Scientist: The target is the translational regulator CsrA: MLLTISTVKRNPVMRGVVVHHEHRIGLIVIRDPEERFIVAKLLDIYEVERGDTVTGDFHTVGNTTLSNETSNQDIQVEIQSTDMTEEAAIDMIVKHRN

The starting binder is: SSEEALNRLWRNIDDFIELVERWEREGDEDIKEELKRILRQLIRDVRAFKAEYGERYPEEVEEIIMILREYAGLLRPDENQ

Backbone model:
Amino acid sequence: MLLTISTVKRNPVMRGVVVHHEHRIGLIVIRDPEERFIVAKLLDIYEVERGDTVTGDFHTVGNTTLSNETSNQDIQVEIQSTDMTEEAAIDMIVKHRN
Amino acid sequence: SSEEALNRLWRNIDDFIELVERWEREGDEDIKEELKRILRQLIRDVRAFKAEYGERYPEEVEEIIMILREYAGLLRPDENQ
Repeated sequence: MLLTISTVKRNPVMRGVVVHHEHRIGLIVIRDPEERFIVAKLLDIYEVERGDTVTGDFHTVGNTTLSNETSNQDIQVEIQSTDMTEEAAIDMIVKHRN
Repeated sequence: SSEEALNRLWRNIDDFIELVERWEREGDEDIKEELKRILRQLIRDVRAFKAEYGERYPEEVEEIIMILREYAGLLRPDENQ
């Protein structure tokens, strides 16, 4: 019964909504419940669409796994920037596109 | 076999690209919606192939992902702004 021996809570699981997916470079923008924006790089090809609900620890920069609750799919991402305004997140996407 | 699976994946991608060319010529919105459905299936297919054979075919998987990302951008321009 490996699942019941020890549980350690590290970081609270957050819920957010994907508000942008820049497909050619694999970047998504997530809006959290506090209207803060996160830019994440998809580390694989995934079916991630605007409006998808994602959960996980996306307030810490670095590699992590998020759960896409809309598609019932885990996604491997690199959180690149957190706690952004919408305009800052879009500007970051535009700079990477070029 | 892994080779048969790879060939099947490429055949499906080639068929998809052919339908994209038809959509570009005709502009049919029904074709565009079918293309989006097929692309979602191709994404699932390449992920399944990568999970099973990705270490054997790393360069082919990377090429296919680049192709699918480009077509995803073409079919969903609202999300490329």

Colleague: The structures and binding effects are all computed rather than measured, so they may be mistaken.

Scientist: Tell me whether the design with Ile43Phe, Arg69Ile, Glu70Asp and Ala72Tyr gains or loses affinity.

Colleague: It is predicted to lose a great deal. Originally, Ile43 in binder helix 2 rests against target Ile45, Tyr46 and Glu47. In binder helix 3, Arg69 hydrogen-bonds to the target backbone at Leu42 and Asp44, Glu70 pairs with target Arg24, and Ala72 touches target His23. Isoleucine cannot make those side-chain hydrogen bonds, and the rings may crowd the interface, but no reliable bound structure emerges to confirm this. The start remains the incumbent, our best so far.

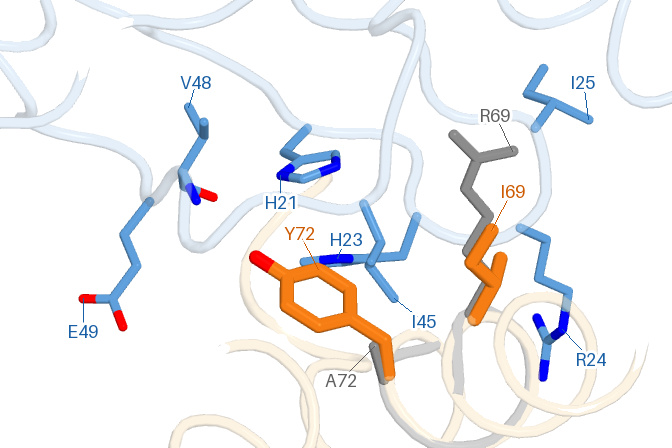
Arg69Ile and Ala72Tyr overlaid on the earlier pose near target His23, Arg24 and Ile45, with old side chains gray, new ones orange and target residues blue. The close-ups each come from a single predicted structure, whose polar contacts are dashed; only those that persist from model to model count as bonds in the text.

Scientist: Is binding preserved, improved or reduced following Ile43His alone?

Colleague: Reduced, the prediction says. The binder's placement becomes uncertain, but I infer that polar histidine suits the patch around target Ile45 and Tyr46 less well than hydrophobic isoleucine does.

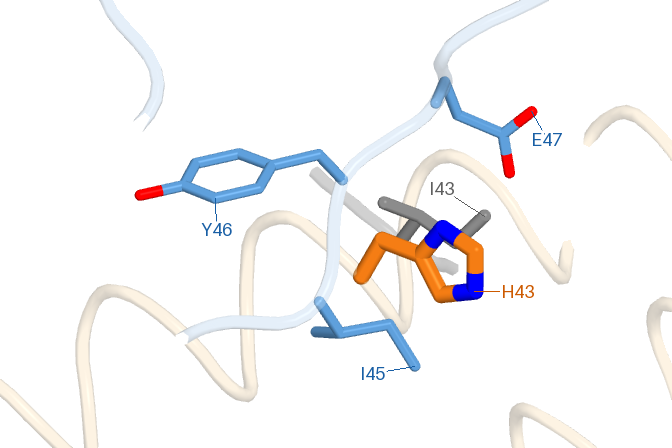
Ile43His beside target Ile45, Tyr46 and Glu47.

Scientist: Would Arg69Met, Glu70Asp and Asn80Asp tighten or loosen the grip?

Colleague: Loosen it greatly, as modelled, leaving no trustworthy pose. Methionine cannot replace binder Arg69's hydrogen bonds, and aspartate shortens the reach toward target Arg24. Binder Asn80, a loop residue bonded to the backbone of target His23, also becomes charged. Any of these could contribute.

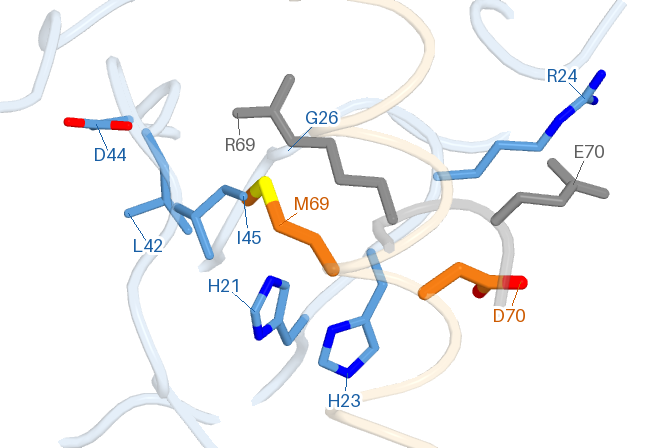
Arg69Met and Glu70Asp near target Arg24, Leu42 and Asp44.

Scientist: True or false: the design with Arg47Tyr, Lys50Gln, Arg69Tyr and Arg76Ala binds less tightly than the incumbent.

Colleague: True, it is expected to bind far less tightly. Binder Arg47 and Lys50, in helix 2, form salt bridges with target Asp44, and the binder's loop residue Arg76 pairs with target Glu49. The new contacts are unresolved, but stripping positive charge from a surface facing acids plausibly hurts, as could losing binder Arg69.

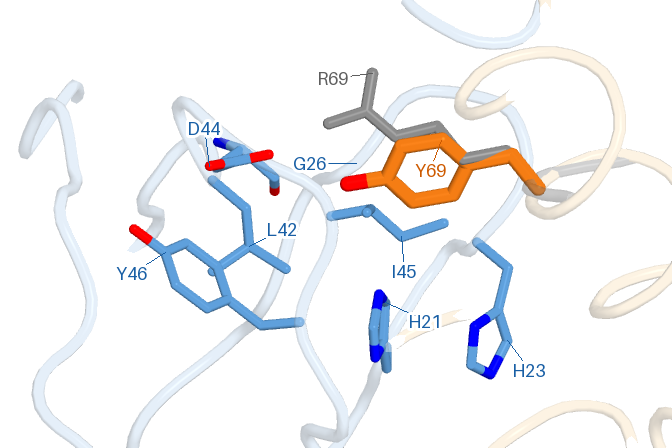
Arg69Tyr overlaid on the earlier pose near target Leu42, Asp44 and Ile45.

Scientist: Tell me if Arg76Tyr compromises binding.

Colleague: It doesn't; predicted binding is much stronger, and this design becomes the incumbent. Tyrosine still lies against target His23, and trades the salt bridge to target Glu49 for packing and a hydrogen bond. Binder Arg40 now pairs with that glutamate. A ring tipped with a hydroxyl seems to suit both target neighbours.

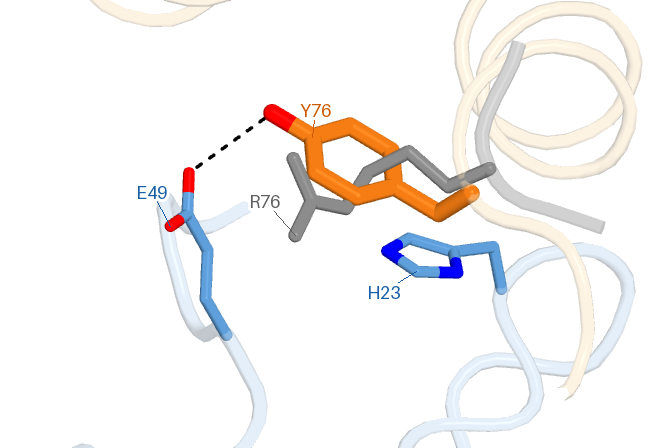
Arg76Tyr with target His23 and Glu49.

Scientist: Would adding Arg40Met, Glu70Lys, Glu79Met and Asn80Glu be a gain or a loss?

Colleague: A large predicted loss. Binder Met40, in helix 2, still touches target Glu47 but cannot bridge to target Glu49. Binder Lys70 only grazes target Arg24, whose charge it shares. In the binder's loop, Met79 swaps a backbone bond to target Arg50 for packing against target His20 and Ile90. Binder Glu80 holds target Arg50 through its backbone but loses asparagine's bond to target His20. Poorer charge matching is a plausible cause.

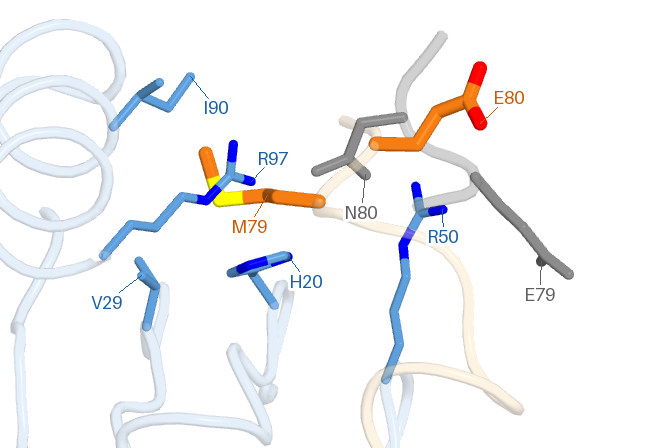
Glu79Met and Asn80Glu near target His20, Arg50 and Ile90, with the old binder overlaid on the new pose.

Scientist: Does the design with Ile65Lys, Leu68Tyr and Arg69Leu, all in helix 3, gain or lose affinity?

Colleague: Its computed affinity falls sharply. Binder positions 65 and 68 still touch target Ile45, though lysine brings a charge to that hydrophobic spot. Binder Leu69 loses the bonds to the backbone of target Leu42 and Asp44, and only brushes target His23 and Arg24. A new bridge from binder Arg40 to target Glu47 apparently cannot compensate.

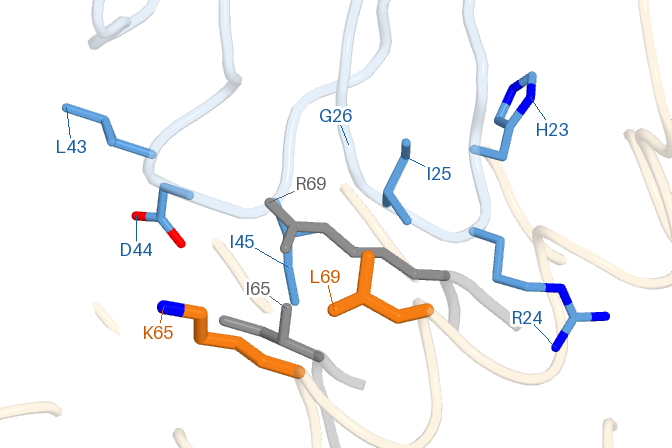
Arg69Leu and Ile65Lys near target His23, Arg24, Asp44 and Ile45.

Scientist: Is binding preserved, improved or reduced following Ile43Phe, Arg47Val and Glu79Trp?

Colleague: Greatly reduced in the prediction, with no dependable placement. Valine cannot reproduce binder Arg47's salt bridge to target Asp44, and offers less surface to target Ile45 and Tyr46. The bulky rings may also fit poorly, though that is conjecture.

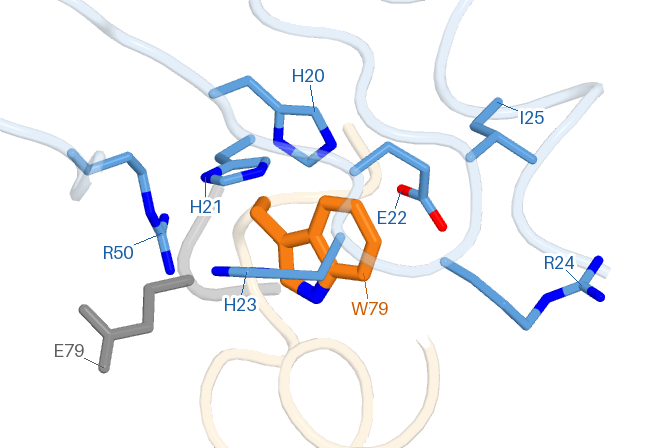
Glu79Trp overlaid on the earlier pose near target His20, His23 and Arg50.

Scientist: Would Met66Gln, Glu70Asp and Asn80Asp tighten or loosen the grip?

Colleague: Tighten it, as modelled, so all three join Tyr76 in the incumbent. In binder helix 3, Gln66 hydrogen-bonds to the backbone of target Arg24, where methionine had no lasting contact. Binder Asp70 forms a salt bridge with that arginine, which glutamate only leaned against in the previous incumbent. Binder Asp80 leaves target His20 and Arg50 to bond with target His23 and Arg97, despite approaching the target's negative Glu22. Both aspartates also appear in the unfavorable design with Arg69Met, which casts suspicion on that substitution, although the backgrounds differ.

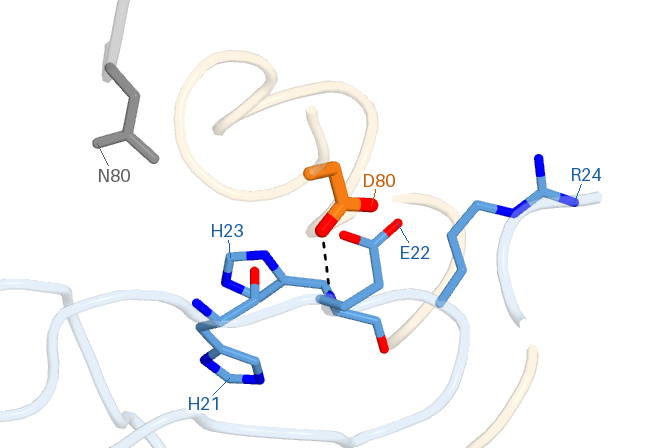
Asn80Asp near target Glu22, His23 and Arg24, with the old binder overlaid on the new pose.

Scientist: True or false: with Arg40Val, Leu68Met, Asp70Met and Gly73Ala, the design binds less tightly than the incumbent.

Colleague: True, by a wide predicted margin. Binder Val40 and Met68 keep contact with target Glu47 and Ile45, respectively, and binder Ala73 now touches target Arg24. But that arginine loses its salt bridge to binder position 70 and its backbone bond to binder Gln66. Nonpolar contact seems a poor exchange here.

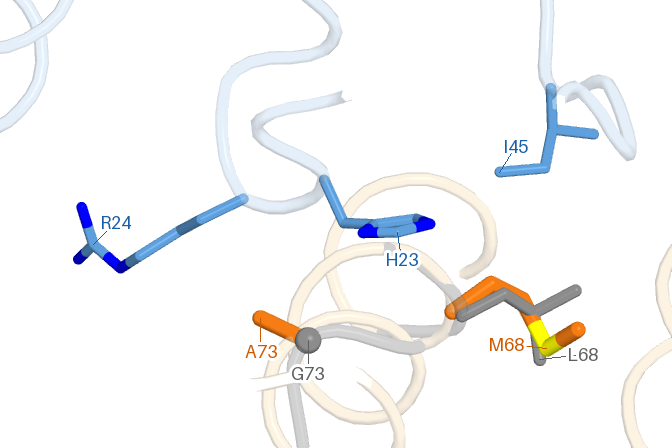
Gly73Ala and Leu68Met with target His23, Arg24 and Ile45.

Scientist: Tell me if Lys50Arg, Arg69Ala, Asp70Leu and Ala72Phe compromise binding.

Colleague: Yes, predicted binding is severely compromised, and the design finds no convincing pose. Binder position 50 stays positive, but the side chains that hold the target's backbone at Leu42 and Asp44 and pair with its Arg24 are gone. Phenylalanine may also be too large where alanine meets target His23.

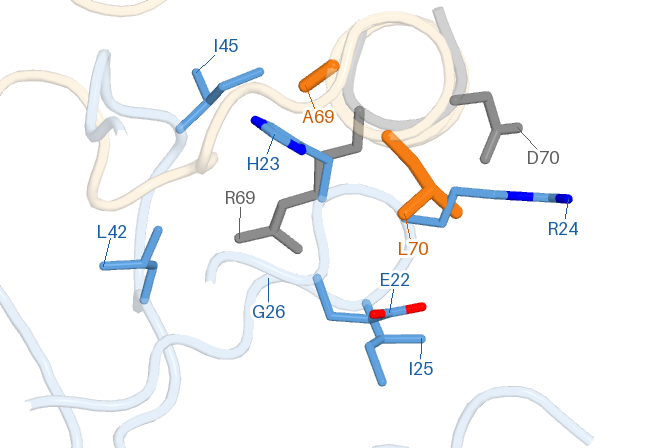
Arg69Ala and Asp70Leu overlaid on the earlier pose near target His23, Arg24 and Leu42.

Scientist: Would Arg47Pro, Leu68Asn and Glu79Asp be a gain or a loss?

Colleague: A heavy computed loss, with the bound arrangement uncertain. Proline removes the charge facing target Asp44 and probably distorts binder helix 2. Asparagine puts a polar group where leucine meets target Ile45, and aspartate shortens a loop side chain lying against target His21, His23 and Arg50. Their effects cannot be separated.

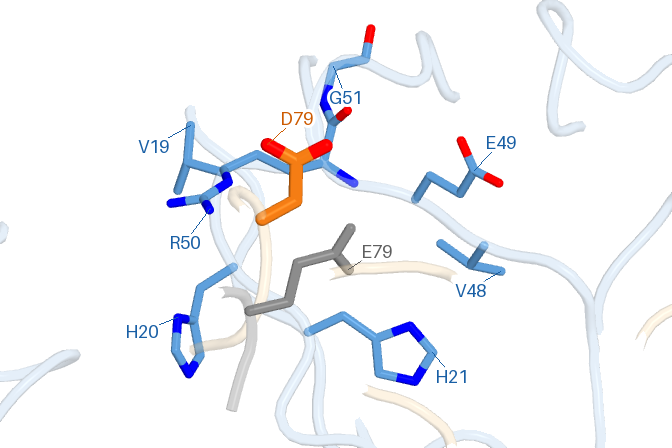
Glu79Asp overlaid on the earlier pose near target His20, His21 and Arg50.

Scientist: Tell me whether the design with Trp10Arg, Asp15Ser, Leu35Gly and Leu74Val gains or loses affinity.

Colleague: It gains predicted affinity and becomes the incumbent. Binder positions 10 and 15, in helix 1, and 35, in helix 2, have no persistent target contact before or after, and Val74 in helix 3 only skims target Arg24. Elsewhere, binder Arg40 and Tyr76 regain polar contacts with target Glu49, and binder Val46 meets target Ile45 as binder Leu68 leaves it. The helices may settle differently, but direct contacts don't explain the gain.

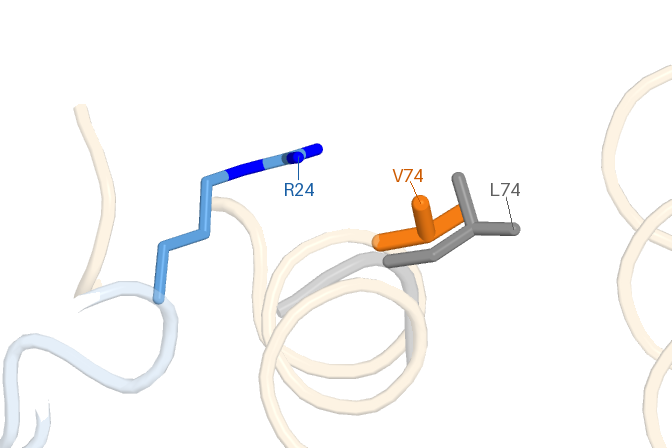
Leu74Val beside target Arg24.

Scientist: Is binding preserved, improved or reduced following the reversal Asp80Asn?

Colleague: Roughly preserved, by prediction, so the incumbent keeps Asp80. Asparagine gives up the hydrogen bonds to target His23 and Arg24, but also removes the like charge beside target Glu22. These effects may cancel, or this loop position may matter little.

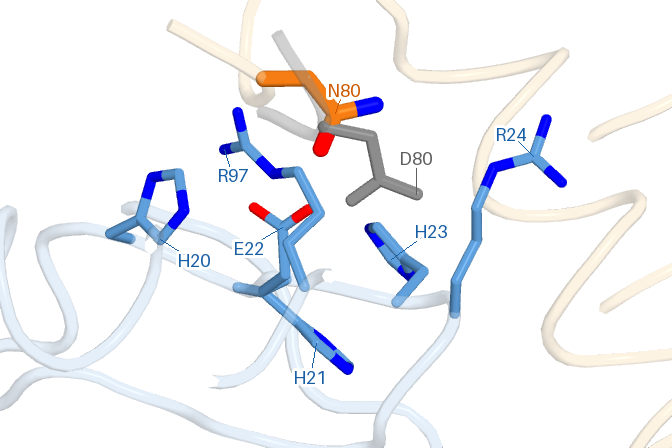
Asp80Asn near target Glu22, His23, Arg24 and Arg97.

Scientist: Would Asn7Arg tighten or loosen the grip?

Colleague: Neither, likely; computed binding is about the same and the incumbent stays. Neither side chain at this helix 1 position engages the target consistently, which fits the lack of effect.

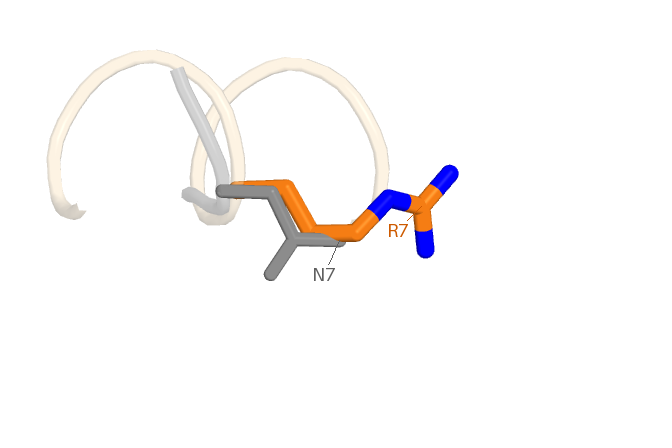
Asn7Arg, with no target residue close enough to draw.

Scientist: True or false: the design with Ile65Arg, Gln66Ile and Glu79Arg binds less tightly than the incumbent.

Colleague: True, it is modelled as much weaker. Binder Arg65 gains a salt bridge to target Asp44, but binder Lys50 stops packing there. Binder Ile66 loses the bond to target Arg24's backbone, and binder Arg79 lets go of target His20, His21, His23 and Arg50, perhaps repelled by that arginine. An added salt bridge need not outweigh what is lost around it.

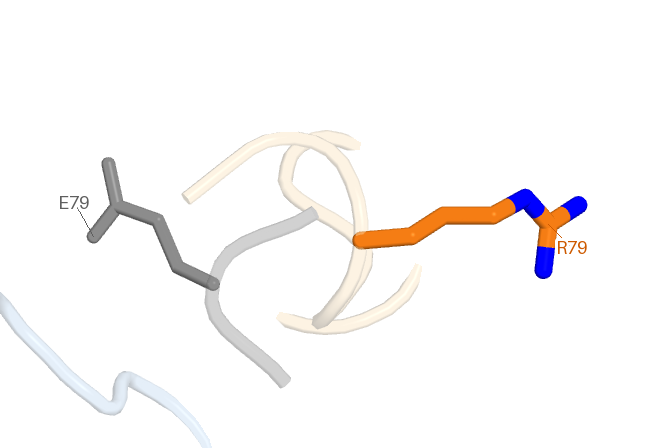
Glu79Arg, with the old binder overlaid on the new pose and no target residue close enough to draw.

Scientist: Tell me if Ile65Tyr compromises binding.

Colleague: Yes, badly, according to the prediction. Tyrosine keeps contact with target Ile45 and adds a hydrogen bond to target Asp44. Yet binder Val46 and Lys50 lose their packing against those respective residues, and binder Arg40 loses its bridge to target Glu49. I infer that the larger side chain unsettles helix 2's fit.

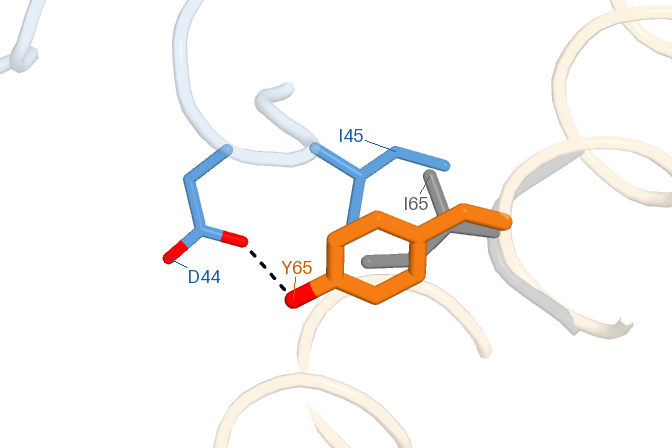
Ile65Tyr with target Asp44 and Ile45.

Scientist: Which design is best overall?

Colleague: The incumbent, carrying Trp10Arg, Asp15Ser, Leu35Gly, Met66Gln, Glu70Asp, Leu74Val, Arg76Tyr and Asn80Asp. It is predicted to bind far better than the start, with a confidently modelled interface.

Its sequence is: SSEEALNRLRRNIDSFIELVERWEREGDEDIKEEGKRILRQLIRDVRAFKAEYGERYPEEVEEIIQILRDYAGVLYPDEDQ

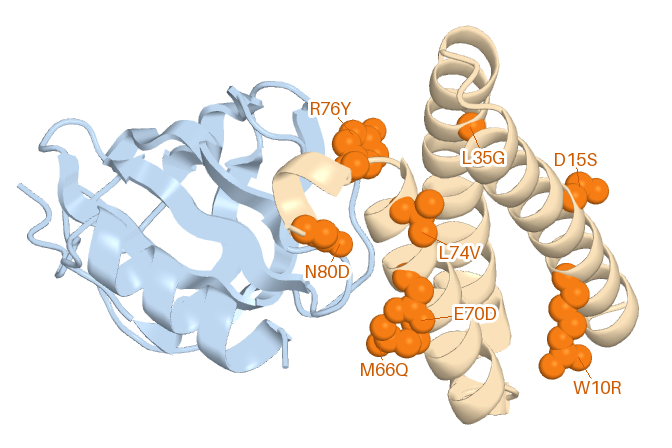
The final complex, with the target pale blue, the binder pale orange and side chains that differ from the start as orange spheres.

Scientist: So what does this target want from a binder?

Colleague: The predictions favor aliphatic side chains around target Ile45, supplied by binder Ile43, Val46 and Ile65. Positive charges flank them: binder Arg47 and Lys50 for target Asp44, binder Arg44 for target Glu47, and binder Arg40 for target Glu49.

They also favor hydrogen-bonding side chains for the target's exposed backbone, namely binder Arg69 and Gln66, with binder Asp70 facing target Arg24. Beside target His23, the binder keeps a small Ala72 and an acidic Glu79. Most of these preferences rest on modelled contacts and grouped substitutions. The clearest single gain is binder Tyr76, spanning target His23 and Glu49, while binder position 80 accepts aspartate or asparagine.

In the binder, the predictions argue against histidine at 43 and tyrosine at 65, each unfavorable alone. Every design replacing Arg47 or Arg69, or removing the acid at 70, also fares far worse, though always alongside other substitutions. Avoid buying one new contact at the cost of the network around it.